The target is the putative catalytic core domain of a MazG NTP pyrophosphohydrolase.

Target sequence: MKLDITALQKEVYANKVAHHFNTTDTNFELLLMHGEMTELFHAILNKDQTNVQEEMADVAIYLLGLAEIMHVDLGQAIVDKLAIDEQRVYTADGRKHLKGQE

Starting nanobody, numbered straight along the chain: QVQLVESGGGLVQAGGSLRLSCAASGRTSNVGLVGWFRQAQGKEREFVATILWRGDSAYYTNSVKGRFTISRDDATNTVYLQMNSLKPEDTAIYYCAAMLRGNQRGAGDTLGWAYWGQGTQVTVSS

This is the structural model for those sequences.
């Protein structure tokens, strides 16, 4: 199955609306996401692979919801950023530049 | 199955300071946030501040930013609210509350906070 990130972030948002979850306070959503990132960190340190999977999903779902709240098309943003990063090259001295700017 | 006990309230003159304490006990492993609400006479309970139960990140309502600091002591399972530069409008009963992990209601939505303390009175005289 291919996942549609744009559809997923809308689905996450629709679920928030349906359950009367927070859809307006972006700073509070970021706090909650930070909490799940802390839990992911501990799950990795404790080698708890089931919890790692769950915490990764939690972090991603918060990010998808935040993207919809902030009107960011996360899928397009990722595609655009990957295209930019693919065009970067590094010289032997470690400097970065775009392809064709040698 | 989380018990929250507040202390540290009292009477203070405007410009003064107080530190509130919230001792948490019981099954705290699923607690995500501990925070403070306040209720002035004749008003609804309003959100003040919260901190991650495991972590140092905090979140404040706008009217207390720069004056109040929330912190926690992991060794004693206690959350503190340091209240500086107190104003008469800070007069209220202050309640400690706990939000479980996975709750996604907004900070000010009291339905998202599963456990509450009994409250401690703070009175700021002019």
């Amino acid at each position: 199955m291919k996942l549609d990130i744009t559809a997923l972030q809308k689905e996450v948002y629709a679920n928030k609306v349906a359950h009367h979850f927070n859809t307006t306070d972006t700073n509070f959503e970021l706090l909650l996401m930070h909490g799940e990132m802390t839990e992911l960190f501990h799950a990795i340190l404790n080698k708890d692979q089931t919890n790692v999977q769950e915490e990764m999903a939690d972090v991603a779902i918060y990010l998808l919801g935040l993207a919809e709240i902030m009107h960011v098309d996360l899928g397009q943003a990722i595609v655009d950023k990957l295209a930019i990063d693919e065009q970067r090259v590094y010289t032997a001295d470690g400097r970065k530049h775009l392809k064709g700017q040698e | 199955q989380v018990q929250l006990v507040e202390s540290g309230g009292g009477l203070v003159q405007a410009g003064g300071s107080l530190r509130l304490s919230c001792a948490a006990s019981g099954r705290t492993s699923n607690v995500g946030l501990v925070g403070w609400f306040r209720q002035a006479q004749g008003k609804e309970r309003e959100f003040v501040a919260t901190i991650l139960w495991r972590g140092d990140s905090a979140y404040y309502t706008n009217s207390v930013k720069g004056r109040f600091t929330i912190s926690r002591d992991d060794a004693t399972n206690t959350v503190y609210l340091q209240m500086n530069s107190l104003k008469p409008e800070d007069t209220a009963i202050y309640y400690c509350a706990a939000m479980l992990r996975g709750n996604q209601r907004g900070a000010g939505d009291t339905l998202g906070w599963a456990y509450w303390g009994q409250g401690t009175q703070v009175t700021v005289s002019s």

Every structure and outcome here comes from a prediction model, and nothing has been measured.

The first mutant is L33->M/S57->N/Q104->A. In the starting nanobody, our baseline, L33 in CDR1 rests against the target's F28, L31 and L32, and S57 in CDR2 hydrogen-bonds to target H34. Q104 in CDR3 hydrogen-bonds to target K16 and lies against F21 and Y62. Predicted binding strength seems about level with the baseline, so the swaps are not kept. M33 lets go of L32, N57 touches H34 without the hydrogen bond, and A104 trades the glutamine's side-chain contacts for L32. A backbone hydrogen bond from position 104 to target N22 survives, which may explain the tolerance.

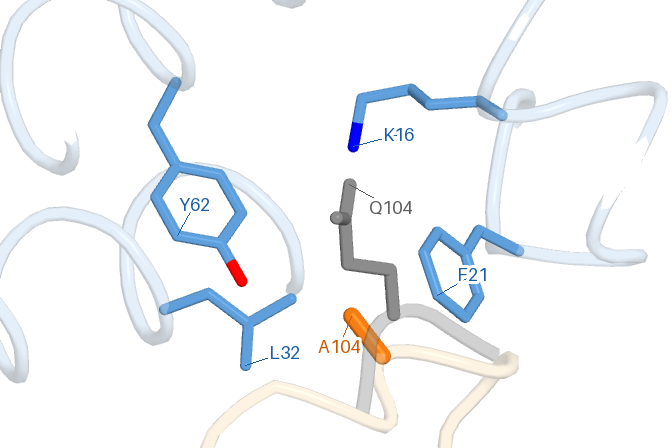
Q104->A near target K16, F21, L32 and Y62, with the old side chain in gray, the new one in orange and target residues in blue. Throughout, dashed lines are the polar contacts of just the one model drawn; the text follows the consensus of the predictions, so the two can differ.

Next comes A58->T, at a CDR2 position that only grazes target L31. The swap probably leaves the binder holding on about as tightly in the model, and it is set aside. Threonine is just as distant, so this position seems to contribute little.

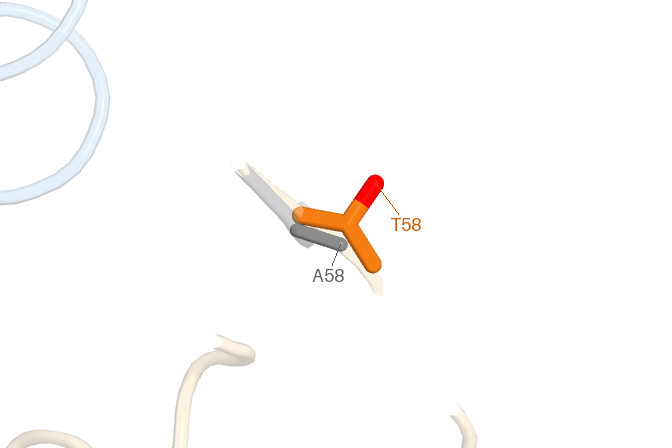
A58->T, with no target residue close enough to draw.

D109->W replaces a CDR3 aspartate that just brushes target H20. The predicted verdict is greatly reduced binding. The model cannot place this mutant reliably, so there are no new contacts to read. Tryptophan may be too bulky here, or the aspartate may help shape the loop.

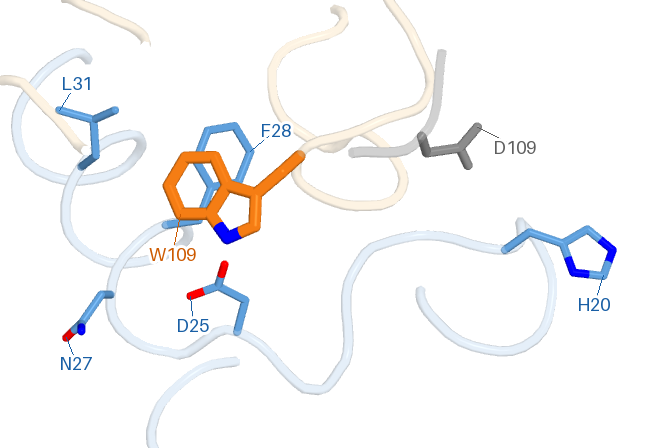
D109->W laid onto the baseline's pose, with target H20, D25, N27, F28 and L31.

R101->K alters a CDR3 arginine that forms salt bridges with the target's E36, E39 and E55. This keeps predicted affinity near the baseline, and arginine stays. Lysine pairs only with E39, which suggests that a positive charge in this acidic patch matters more than the exact pairings.

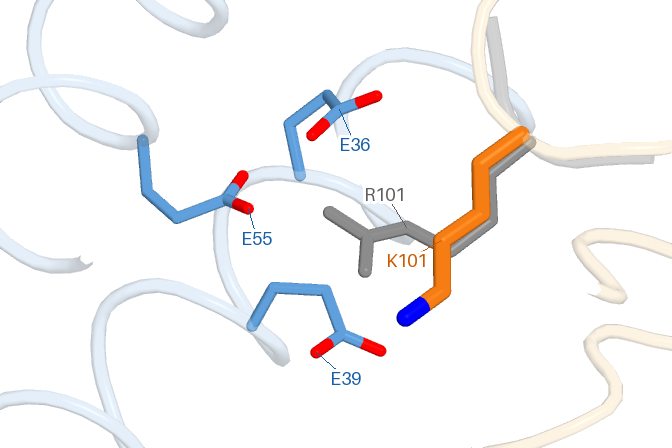
R101->K among target E36, E39 and E55.

R101->Y puts an aromatic ring in place of the same salt-bridging arginine. The result is a predicted loss of affinity. Tyrosine lies along target G35, E36 and E39 and hydrogen-bonds to E39, but these neutral contacts apparently cannot replace the attraction between opposite charges.

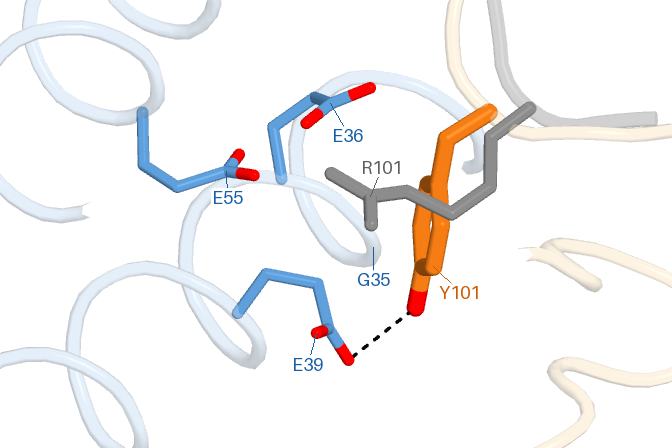
R101->Y with target G35, E36, E39 and E55.

A58->V/Y59->H/Q104->S revisits the peripheral A58 and the glutamine that reaches target K16, F21 and Y62. It also changes Y59 in CDR2, which hydrogen-bonds to target D25 and nestles against N27 and F28. Computed binding strength looks much like the baseline's, and the starting design stands. V58 stays peripheral, H59 keeps only the bond to D25, and S104 only the backbone bond to N22. Meanwhile, the binder's S57 settles against target H34 and its R105 against H20, perhaps offsetting the losses.

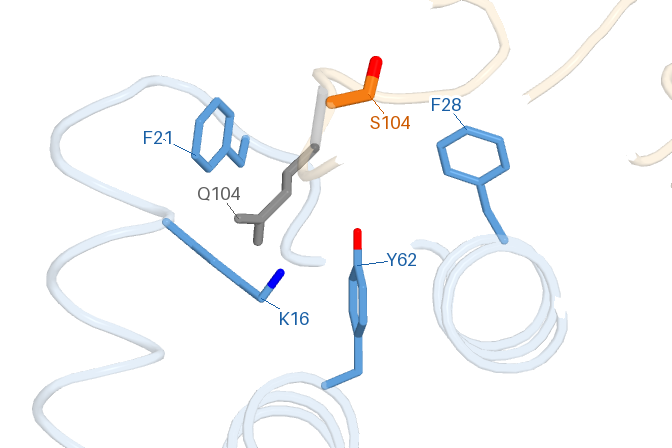
Q104->S with target K16, F21, F28 and Y62.

A107->P changes a CDR3 alanine that sits against target F28. In the model, this probably leaves the binder gripping more tightly, and it becomes the baseline. Proline keeps the F28 contact, and the binder's Q104 now reaches target L32 as well. Proline restricts the backbone, so it may hold the loop in a helpful shape while offering F28 a nonpolar ring.

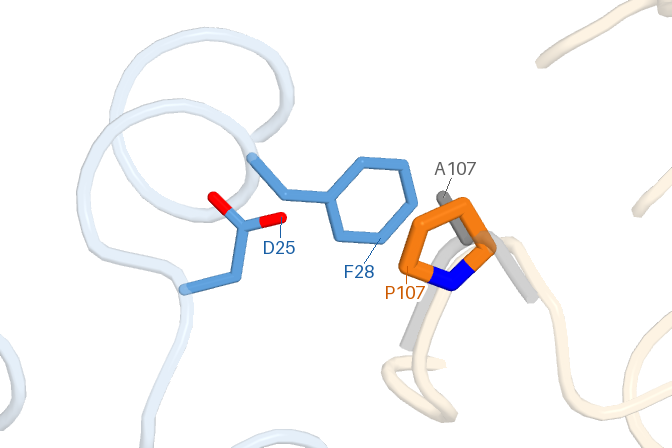
A107->P beside target D25 and F28.

R101->I swaps an arginine that, in this baseline, pairs with target E36 and E55 and leans on E39. The model's verdict is reduced binding. Isoleucine still touches E39, but the salt bridges are gone, and the binder's Q104 slips off target L32. As with tyrosine, the missing charge is the likely cause.

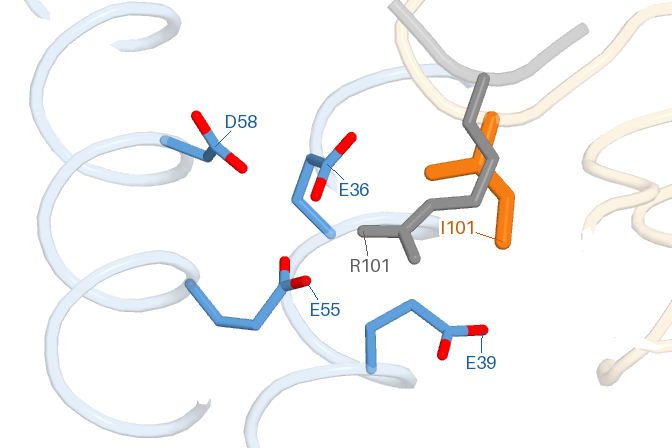
R101->I with target E36, E39, E55 and D58.

Y59->W enlarges the CDR2 ring that meets target D25, N27 and F28. Against the baseline, it lowers predicted affinity. Tryptophan stays beside D25 and N27 but loses the D25 hydrogen bond and the F28 contact. Histidine kept that bond in a mutant that held level, so a modest ring able to reach D25 with a donor may be what counts.

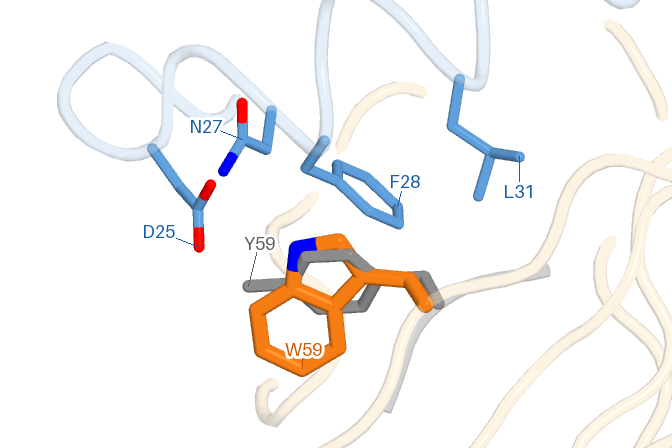
Y59->W with target D25, N27, F28 and L31.

L52->F alters a CDR2 leucine lying on a target helix at L31, H34 and G35. Here the prediction is an affinity loss. Phenylalanine gives up L31 and H34 and lies against G35 and E39 instead. The larger, flat ring presumably cannot settle where leucine does.

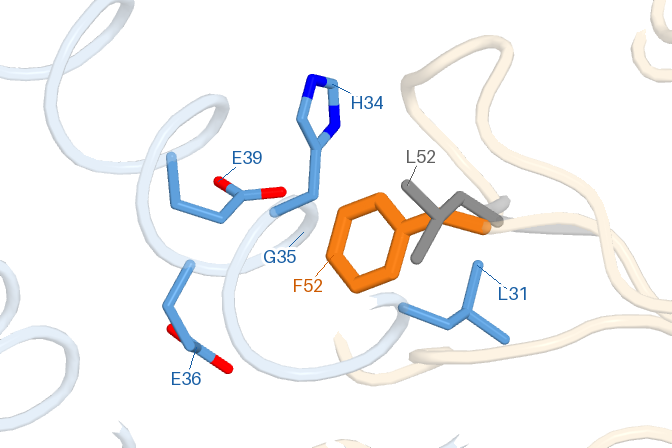
L52->F with target L31, H34, G35, E36 and E39.

L33->M/R105->Y/G106->A combines the leucine on the target's F28, L31 and L32 with two CDR3 positions: R105, against target H20, and G106, at the fringe of N22 and F28. Predicted binding seems weaker than the baseline's. M33 keeps leucine's contacts, Y105 moves to F21, and A106 meets N22. The binder's Y59 gains target L31 and its N103 a backbone hydrogen bond to Y62, but R101 loses E36 and Q104 loses K16 and L32. CDR3 may have been nudged out of place, though no single swap can be blamed.

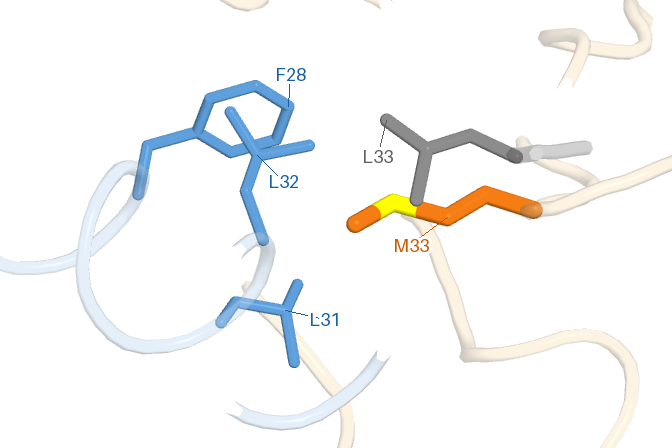
L33->M against target F28, L31 and L32.

L33->N changes only the leucine on that hydrophobic patch of target F28, L31 and L32. It probably leaves the modelled binder holding less tightly. Asparagine hardly reaches F28 and L32, and the binder's Q104 also loses L32. A polar amide is likely a poor cover for this greasy surface, where methionine could still make contact.

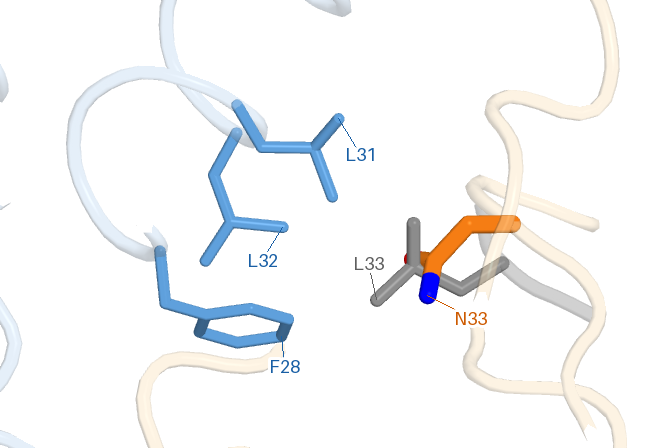
L33->N with target F28, L31 and L32.

L33->F/L52->E/N103->V replaces both binder leucines, which between them cover the target helix from F28 to G35, and a CDR3 asparagine that skims target L32. The computed verdict is sharply reduced binding. F33 loses F28, E52 loses L31 while hydrogen-bonding to T38 and the backbone of G35, and V103 remains marginal. The binder's R54, R101 and Q104 also shed contacts with target E39, E36 and L32, respectively. Poorer hydrophobic coverage and a negative charge near an acidic surface are plausible causes, but they cannot be separated.

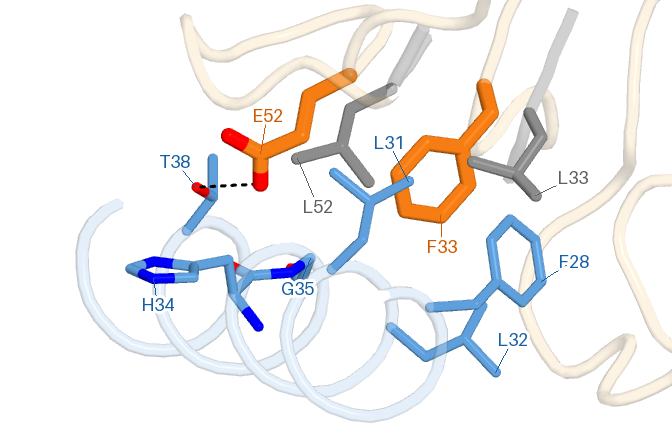
L52->E and L33->F with target F28, L31, L32, H34, G35 and T38.

R101->K returns, now alongside P107, replacing the arginine paired with target E36 and E55. It holds predicted affinity roughly at baseline and is not adopted. Lysine again bridges to E39, while the binder's R54 loses some contact with that residue. Both positive side chains have held up here, and both neutral ones have fallen short.

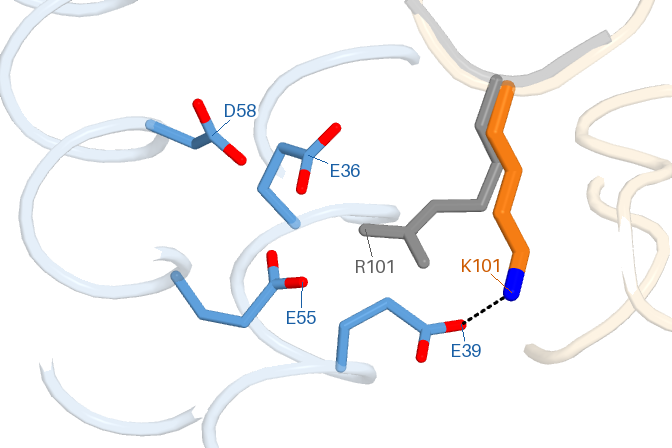
R101->K with target E36, E39, E55 and D58.

R54->S/A58->T/G106->D changes a CDR2 arginine that forms a salt bridge with target E39 and a hydrogen bond with H42, along with the peripheral A58 and G106. The mutant shows a predicted affinity loss. S54 manages only a hydrogen bond to E39, T58 stays on the margin, and D106 lands near the like-charged target D25. The binder's L33 also loses target L32. Since A58->T was neutral alone, the lost salt bridge and the added repulsion are the likelier culprits.

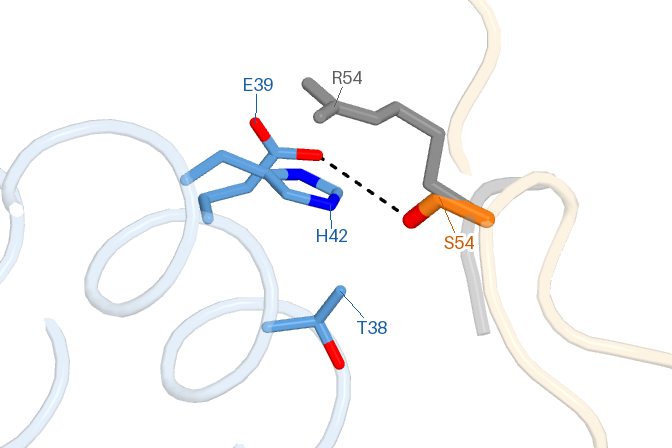
R54->S with target T38, E39 and H42.

Q104->H replaces the glutamine that bonds to target K16 and touches F21, L32 and Y62. Binding strength appears lower than the baseline's in the model. Histidine keeps F21, Y62 and the backbone bond to N22, and adds a hydrogen bond to Y62, but loses K16 and L32. Alanine and serine also lost K16 in earlier mutants that held level, so the trouble may be fitting a rigid ring here.

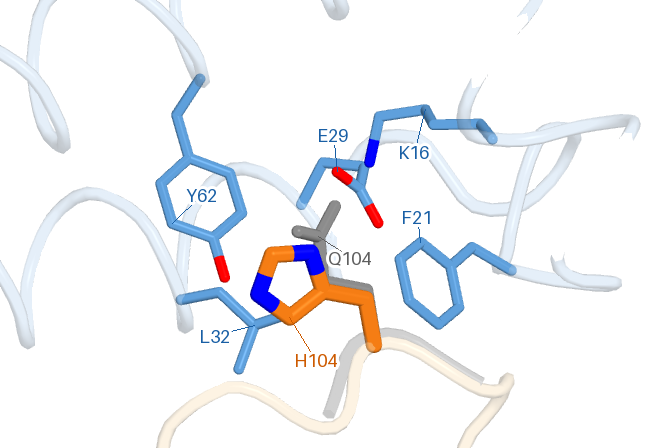
Q104->H with target K16, F21, E29, L32 and Y62.

N103->Q lengthens the CDR3 side chain that only skims target L32. This probably leaves the binder more tightly bound, by the model's reckoning, and it joins P107 in the baseline. Glutamine merely brushes F21 and L32, so the contacts do not explain the gain.

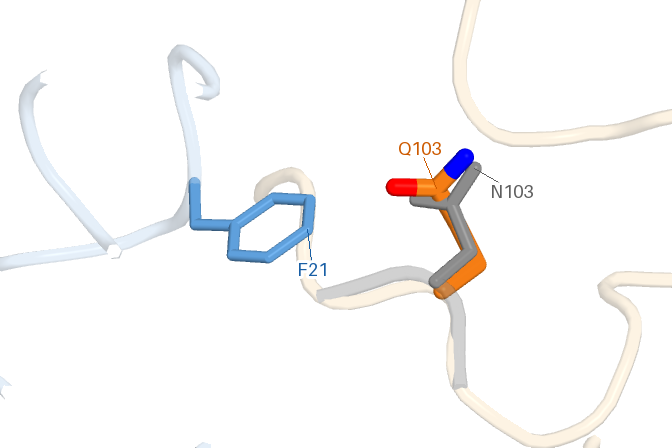
N103->Q near target F21.

R54->T/G102->S/G106->R changes the arginine on target E39 and H42, plus two CDR3 glycines: G102, faintly touching target F21, and G106, near N22 and F28. The predicted verdict is much weaker binding. T54 retains only a hydrogen bond to E39, S102 adds little, and R106 meets N22. The lost salt bridge may be responsible, or the loop may need glycine's flexibility at 106. This mutant cannot tell those apart.

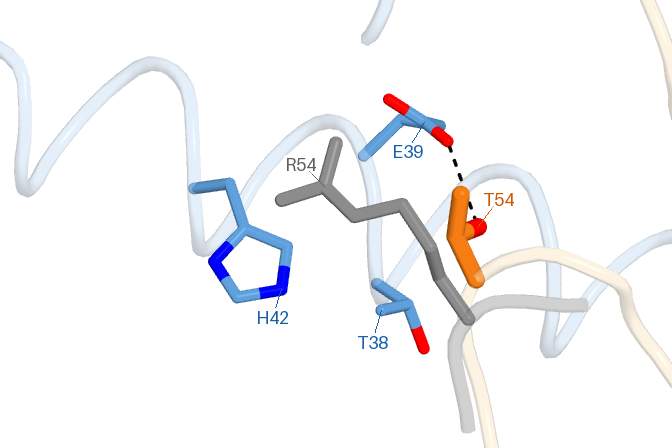
R54->T with target T38, E39 and H42.

A58->T/M99->K/G102->L changes the alanine near target L31, a CDR3 methionine resting on target F28, and the glycine near F21. Together they raise predicted affinity, and all three enter the baseline. T58 remains peripheral, K99 keeps the F28 contact, and L102 reaches target E36, D58 and Y62. Leucine may fill space that glycine left empty, while lysine's charge may suit an acidic target. Neither was tried alone, so the credit belongs to the combination.

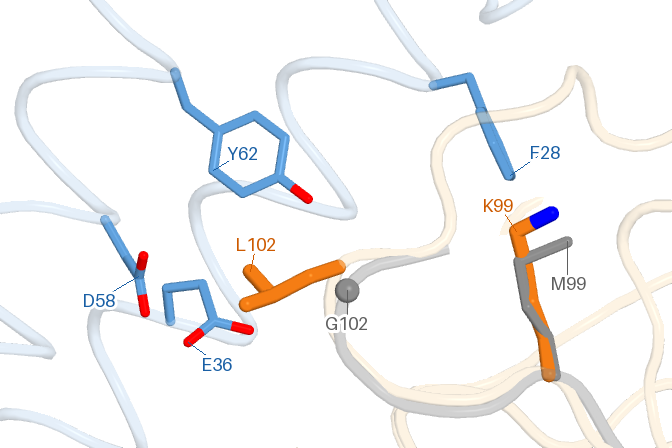
G102->L and M99->K with target F28, E36, D58 and Y62.

That mutant is the best design overall. It carries A58->T/M99->K/G102->L/N103->Q/A107->P and is predicted to bind far better than the start, with a confidently modelled interface.

Final sequence: QVQLVESGGGLVQAGGSLRLSCAASGRTSNVGLVGWFRQAQGKEREFVATILWRGDSTYYTNSVKGRFTISRDDATNTVYLQMNSLKPEDTAIYYCAAKLRLQQRGPGDTLGWAYWGQGTQVTVSS

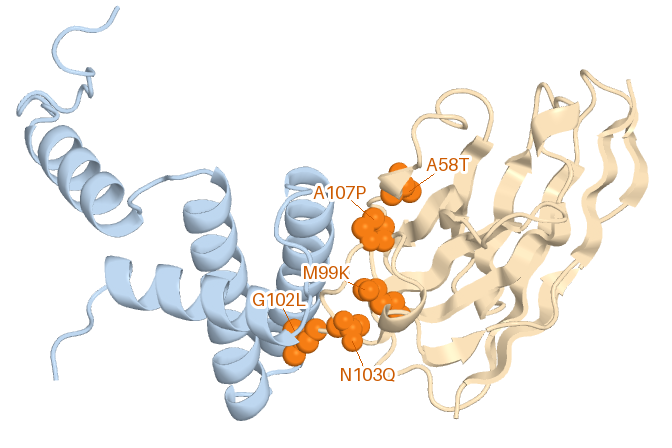
The final complex, with the target in pale blue, the binder in pale orange and side chains that differ from the start as orange spheres.

The predictions favor a binder that covers the target's hydrophobic F28, L31 and L32 and brings positive charge to its glutamates. Leucines at binder positions 33 and 52 suit the helix, with Y59 bonding to target D25 and P107 resting on F28. Position 101 wants arginine or lysine facing target E36, E39 and E55. R54 is worth keeping for E39 and H42, though it was only replaced in combinations. Elsewhere in CDR3, the model favors glutamine at 103, glutamine over histidine at 104, and K99 together with L102, which extends the interface to target D58 and Y62.

The same predictions argue against a neutral residue at 101, asparagine at 33, and bulkier rings at 52, 59 or 109. Added negative charge near the target's acidic residues and replacements for G106 also look risky, although that evidence comes only from combined swaps.